Q: The target is a gamma-glutamylcyclotransferase family protein from Virgibacillus: MSEKYMVFVYGTLRKEESNNEFLANSRLVAEGAWTAGKLYSTTSYYPVLEKYKYGKVYGELYEVTKDKLEELDVLEGYIGEGKNNLYDRIEQTIFTDKASWLAYLYVMSIKSMEMRLSVIESGDWKRHVP

The starting minibinder is: PSKTKEKAPQILAQRLRDLVPAELGPPGGKIPEDFSKEQAEQMIFALRVMLEILEQMPSAPEHENLKDQIRELIKRLQ

Predicted starting complex, target first:
């Protein structure tokens, strides 16, 4: 039985966003999901999520294979634990109106925290206006 | 070799196209005047991460060509 992983997406991987094609063959588990964090826009108009226990970030939950998770690592620039990553991959609880899951998500690395960012106060990439 | 390592240049080439505005054009072109210093710094950081991923792979002509393209972009943004 091949292993499956849960991944929370909040930006360009979301349904109808520029990179959603990477998830075309992956099962969409929940379209209305959220997790703790703060959402920002970079000056290059893509989102980053800061791990933060009081904020709320909206997104979607997908089920992926191990091969797909490794492809997402490349896309998001996650080289490995303790490496100079573009995004870090972490696990945390993802909520829907019916359940919660422990899932992977990609968050700001330490290097990204040194760059200027604009807060998206809604926590929802699809509702932000550049 | 894993399937992901074989796909990494294709994935990163796509990210490069998504990250870099088309108006940057061929090598040696000028950066548009409305391209901020912060945009350049963020792009350089992302480009360096992409380069590091490619450097973890064994040498191959297609990897070296992509690395050269990334290095050229970093020079243009600096």
């Amino acid at each position: 039985m091949s292993e499956k992983y849960m991944v929370f997406v909040y930006g360009t991987l979301r349904k109808e966003e520029s990179n959603n094609e990477f998830l075309a063959n992956s099962r969409l588990v929940a379209e209305g999901a959220w997790t703790a964090g703060k959402l920002y826009s970079t000056t290059s108009y893509y989102p980053v999520l800061e791990k933060y226990k009081y904020g709320k970030v909206y997104g979607e939950l997908y089920e992926v294979t191990k091969d797909k998770l490794e492809e997402l690592d490349v896309l998001e620039g996650y080289i490995g634990e303790g490496k100079n990553n573009l995004y870090d991959r972490i696990e945390q609880t993802i909520f829907t109106d019916k359940a919660s899951w422990l899932a992977y998500l990609y968050v700001m690395s330490i290097k990204s925290m040194e760059m200027r960012l604009s807060v998206i106060e809604s926590g929802d990439w699809k509702r932000h206006v550049p | 070799p894993s399937k992901t390592k074989e796909k990494a240049p294709q994935i990163l080439a796509q990210r490069l196209r998504d990250l870099v505005p088309a108006e940057l054009g061929p090598p040696g072109g000028k950066i548009p005047e409305d391209f901020s210093k912060e945009q350049a710094e963020q792009m350089i950081f992302a480009l360096r991460v992409m380069l590091e991923i490619l450097e973890q792979m064994p040498s191959a002509p297609e990897h070296e060509n992509l690395k050269d393209q990334i290095r050229e972009l970093i020079k243009r943004l600096q």

A: All structures and binding outcomes here are computed predictions, not measurements.

Q: Binder R15 hydrogen-bonds to target L75's backbone, binder E38 salt-bridges target R116, and binder L19 has no steady contact. Does R15T+L19Q+E38L give the target a stronger partner?

A: No, a weaker one is predicted, so the starting design stays. The binder's placement becomes uncertain, and no single replacement can be blamed.

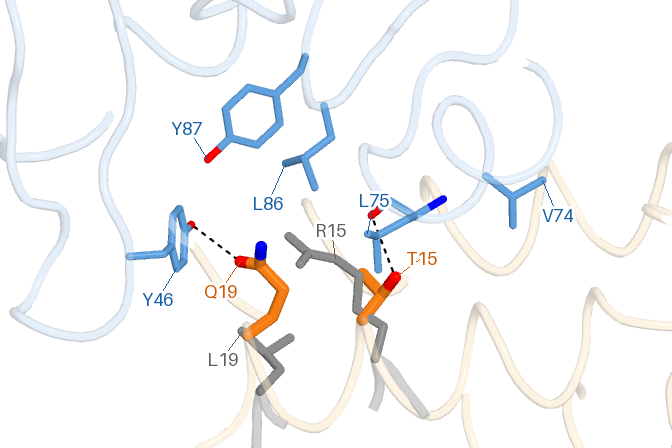
R15T+L19Q, with old side chains gray, new ones orange, and target residues including Y46 and L75 blue. Throughout, dashed lines are the polar contacts of just the one model drawn; some don't hold up in repeat predictions, and the text doesn't count them.

Q: Binder K7 and E38 form salt bridges, while its A46 and V49 rest against target L86. Would you keep K7V+E38S+A46F+V49W or drop it?

A: Drop it; predicted binding suffers, with no dependable pose. Removing charge pairs while adding bulky rings may spoil the fit.

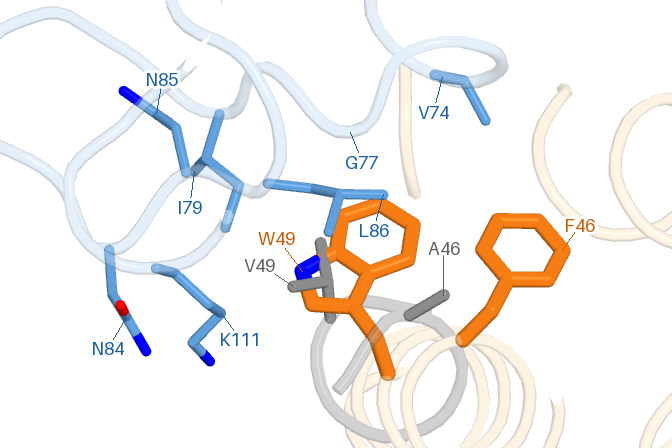
V49W+A46F with target G77, I79 and L86.

Q: Binder L12 leans on target V74, and binder E41 has no steady partner. Does L12E+E41R help or hurt?

A: It hurts predicted binding greatly, leaving no reliable arrangement. A charge beside nonpolar valine is probably costly.

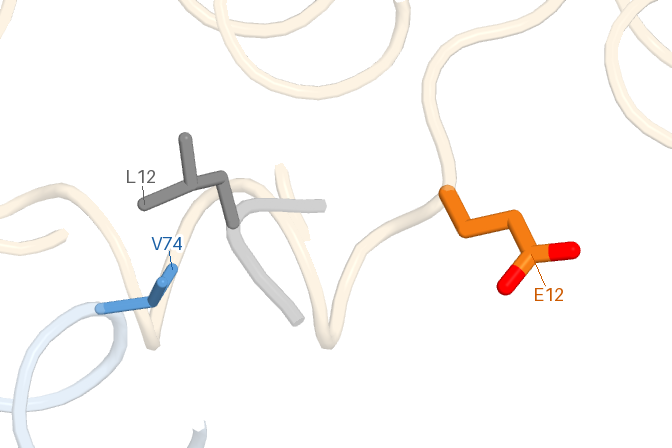
L12E overlaid on the earlier pose, with target V74.

Q: Binder T4 hydrogen-bonds to target E70, while binder L12 and Q56 meet target V74 and, faintly, I79. Does T4Y+L12P+Q56W make a stronger partner?

A: No, a far weaker one is expected, and its position is unclear. Proline may disrupt the binder's first helix.

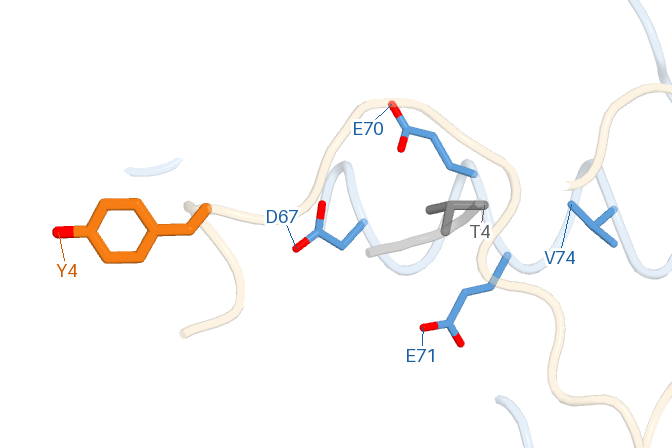
T4Y overlaid on the earlier pose, with target E70 and E71.

Q: Binder T4, R15 and Q42 all hydrogen-bond to the target, and binder A46 touches target L86. Keep or drop T4Y+R15D+Q42Y+A46F?

A: Drop it; modelled binding suffers badly. No trustworthy complex emerges, perhaps because the rings crowd the interface and displace hydrogen bonds.

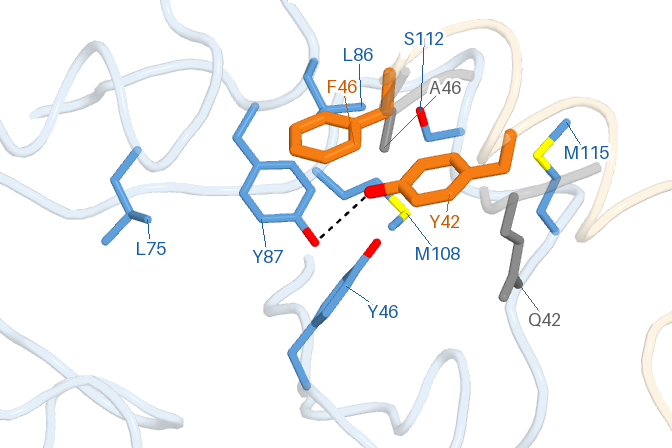
Q42Y+A46F with target L86 and M115.

Q: Neither binder L19 nor its loop residue P26 steadily touches the target. Does L19Q+P26K help or hurt?

A: It helps in the prediction, becoming the best design so far. Binder Q19 grazes target Y46, and binder K26 makes no lasting contact. An amide could suit tyrosine's hydroxyl, but so light a touch explains little.

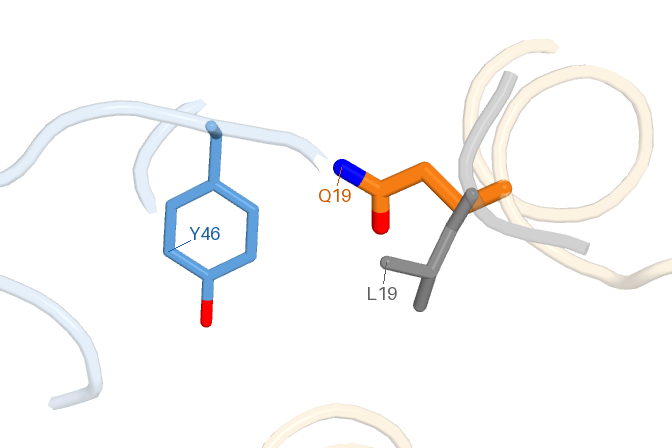
L19Q with target Y46.

Q: Binder F45 lies against target N85, L86 and K111, and binder V49 against target G77, I79 and L86. Does F45E+V49K give a stronger partner than the best design so far?

A: No, a much weaker one is predicted, without a settled pose. Burying charges on this patch probably costs too much.

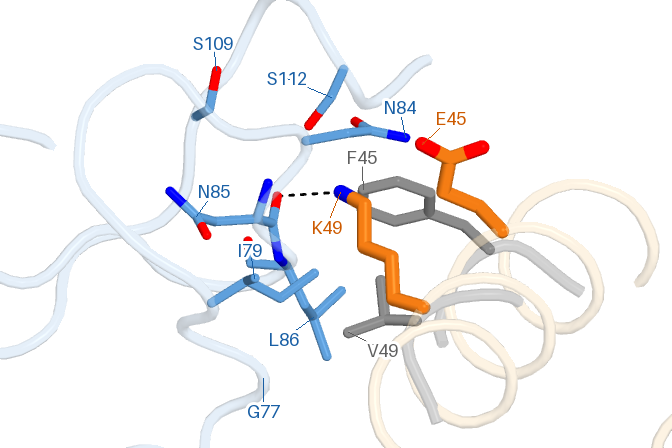
V49K+F45E with target I79, N85 and L86.

Q: Binder R15 bonds to target L75's backbone, binder D18 brushes target N19, and binder K5 lacks steady contact. Would you keep K5E+R15T+D18N?

A: Keep it; predicted binding improves. Binder T15 retains the backbone hydrogen bond, binder Q19 gains one to target Y46, and binder Q14 settles against target N19 and L75. Binder N18 touches only lightly, while its T4 and A8 lose some contact. Threonine may let the helix sit closer, though R15T also appeared in a losing step, so context seems to matter.

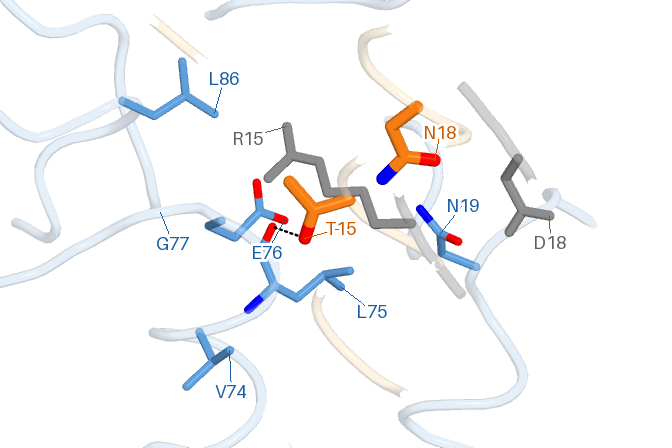
R15T+D18N with target N19 and L75.

Q: Binder F45 covers target L86, and binder V49, E52 and I53 surround target I79. Does F45M+V49A+E52V+I53W help or hurt?

A: It hurts modelled binding severely, and the pose is unresolved. Reshaping so much of the second helix likely destroys its fit.

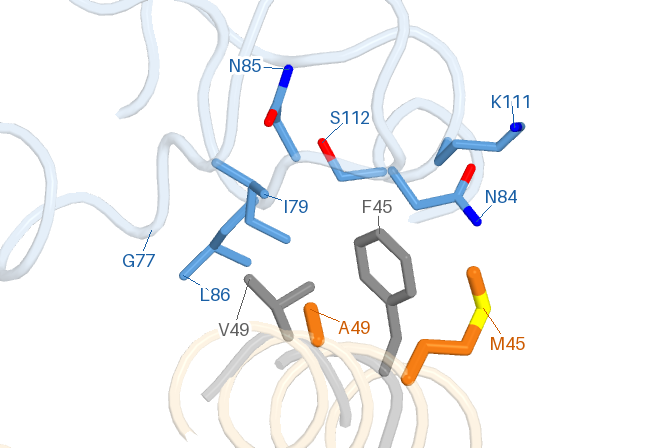
F45M+V49A overlaid on the earlier pose, with target I79 and L86.

Q: Binder Q19 hydrogen-bonds to target Y46 and touches target L86; binder Q42 meets target M115. Is Q19M+Q42E a stronger partner?

A: No, a weaker one is computed. Binder E42 adds hydrogen bonds to target T43 and S44, but binder M19 merely rests on target Y46, and binder Q14 loses packing. The first helix's losses seem to outweigh the gain.

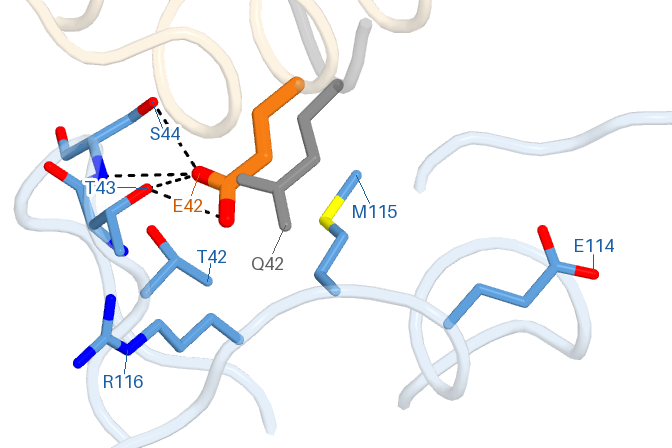
Q42E with target T43, S44 and M115.

Q: Binder L12 contacts target V74, binder E52 contacts target I79, and binder I53 reaches both. Keep or drop L12V+E52M+I53Y?

A: Drop it; expected binding falls sharply, with no credible placement. Valine may be too short, or tyrosine too large.

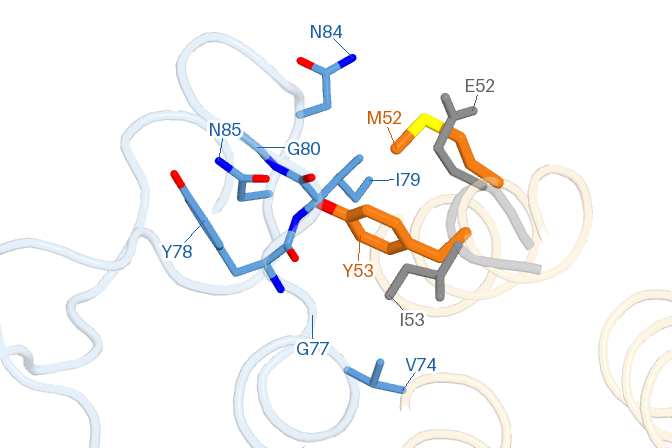
I53Y+E52M overlaid on the earlier pose, with target V74 and I79.

Q: Binder A8 skims target V74, and binder L12 presses against it. Does A8V+L12I help or hurt?

A: It hurts predicted binding. Both new residues pack against target V74, but binder Q14 loses its hold on target N19 and L75. Branching near the backbone may shift the helix.

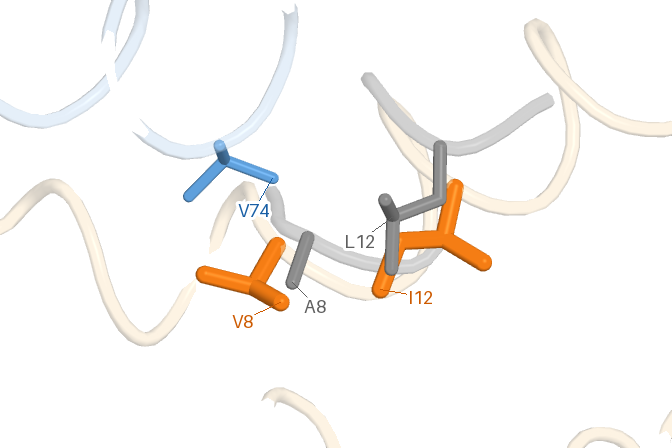
L12I+A8V with target V74.

Q: Binder I53 touches target V74, G77 and I79, while binder E38 and L66 have no steady contact at this point. Does E38L+I53L+L66R make a stronger partner?

A: Yes, a stronger one is predicted, and it carries forward. Binder L38 grazes target E114, binder L53 loses target V74, and binder R66 stays off the interface. These contacts don't explain the gain.

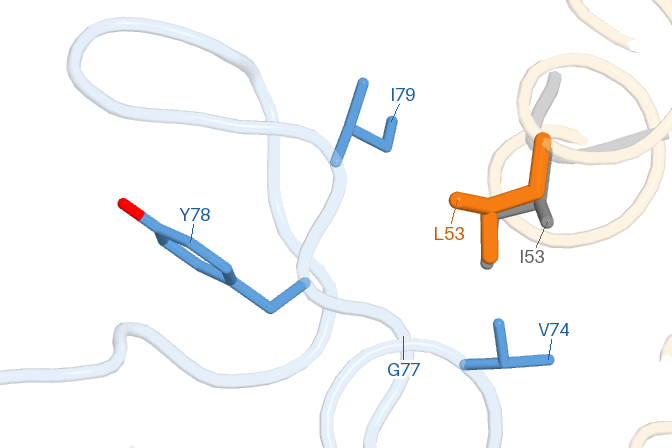
I53L with target V74, G77 and I79.

Q: Binder L53 sits on target G77 and I79, while binder loop residues G25, I31 and F35 lack steady contacts. Would you keep G25L+I31P+F35M+L53I?

A: Keep it; modelled binding improves. Binder I53 regains target V74, and the loop replacements remain off the interface. Either restored packing or altered loop shape could be responsible.

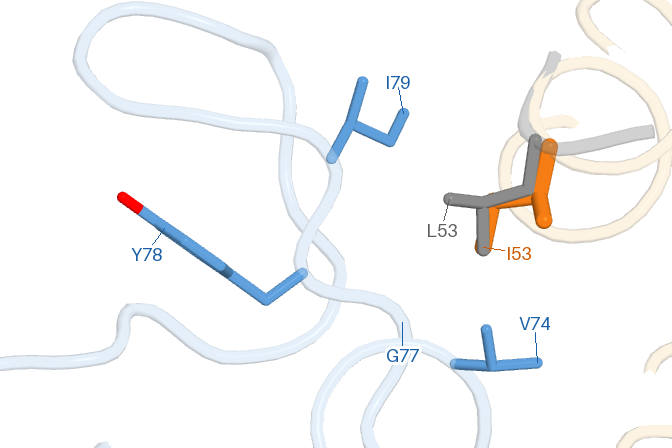
L53I with target V74, G77 and I79.

Q: Binder L38 brushes target E114 and M115, binder F45 meets target N84, N85 and K111, and binder V49 and I53 flank target I79. Does L38Y+F45L+V49H+I53M help or hurt?

A: It hurts predicted binding greatly, leaving the docking uncertain. Losing phenylalanine's flat face and putting polar histidine beside isoleucine may both contribute.

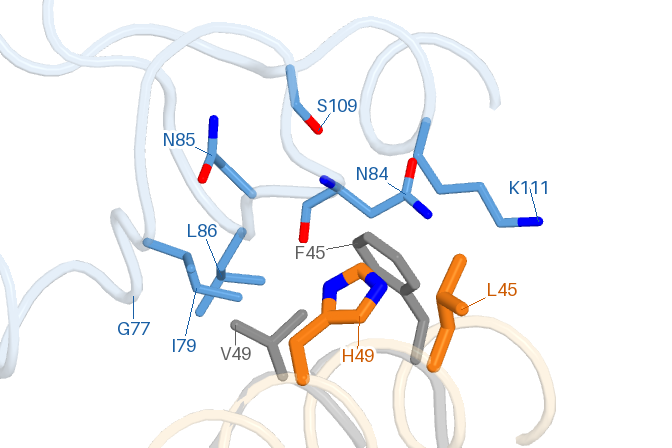
V49H+F45L overlaid on the earlier pose, with target I79, N85 and K111.

Q: Binder I11 nestles among target F22, E71, V74 and L75. Binder Q14, T15 and Q19 hydrogen-bond to target N19, L75 and Y46, respectively. Is I11L+Q14M+T15D+Q19M a stronger partner?

A: No, a far weaker one is expected, with no convincing pose. Methionine cannot reproduce glutamine's hydrogen bonds, which plausibly contributes.

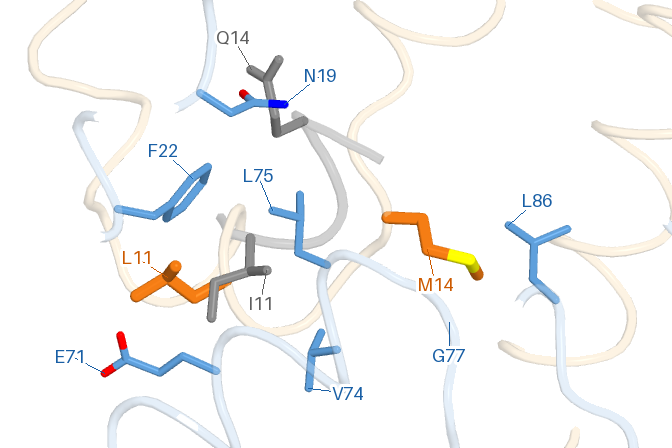
I11L+Q14M with target N19, F22 and L75.

Q: Binder T15 bonds to target L75's backbone, while binder A8 and N18 touch the target only lightly. Keep or drop A8G+T15A+N18Q?

A: Drop it; computed binding suffers heavily. Binder Q18 gains a hydrogen bond to target N19, but binder A15 only leans on target L75, binder G8 loses contact, and binder T4 slips off target E71. The missing hydroxyl and glycine's loosening of the helix are possible causes.

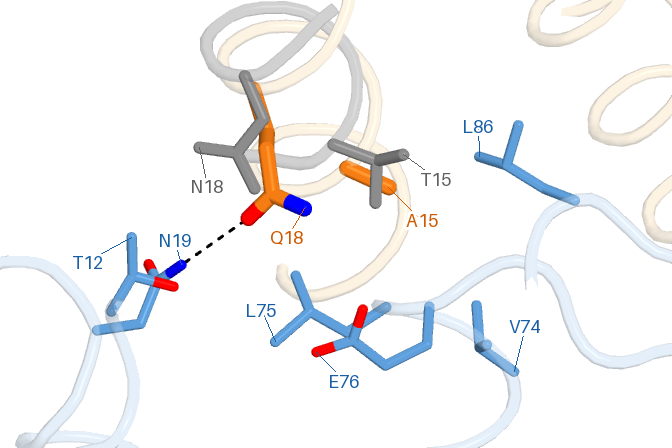
N18Q+T15A with target N19 and L75.

Q: Which design is best overall?

A: The one carrying K5E+R15T+D18N+L19Q+G25L+P26K+I31P+F35M+E38L+L66R, predicted to bind far better than the start: PSKTEEKAPQILAQTLRNQVPAELLKPGGKPPEDMSKLQAEQMIFALRVMLEILEQMPSAPEHENRKDQIRELIKRLQ

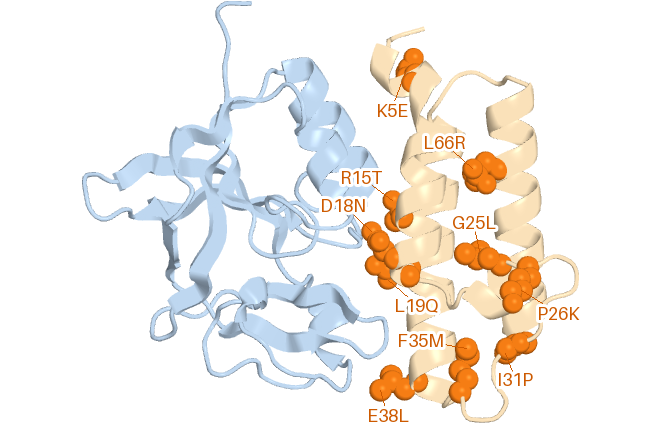
The final complex, with the target pale blue, the binder pale orange, and side chains differing from the start as orange spheres.

Q: What does this target want from a binder?

A: The predictions favor two helices combining snug nonpolar packing with hydrogen bonds. On the first, aliphatic I11 and L12 cover the patch around target V74. Binder Q14, T15 and Q19 offer neutral polar groups to target N19, the L75 backbone and Y46, while binder T4's hydroxyl and K7's positive charge engage target E70 and E71.

On the second, they favor aromatic F45 against target N84, N85 and K111, small A46 against target L86, and branched V49 and I53 around target G77 and I79. Binder Q42 and E52 add packing on target M115 and I79.

They disfavor charges at binder positions 12, 45 and 49, large rings at 46, 49 and 53, proline or glycine at 12 or 8, and losing the hydrogen bonds at 14, 15 and 19. Because every step combines replacements, each preference remains an inference.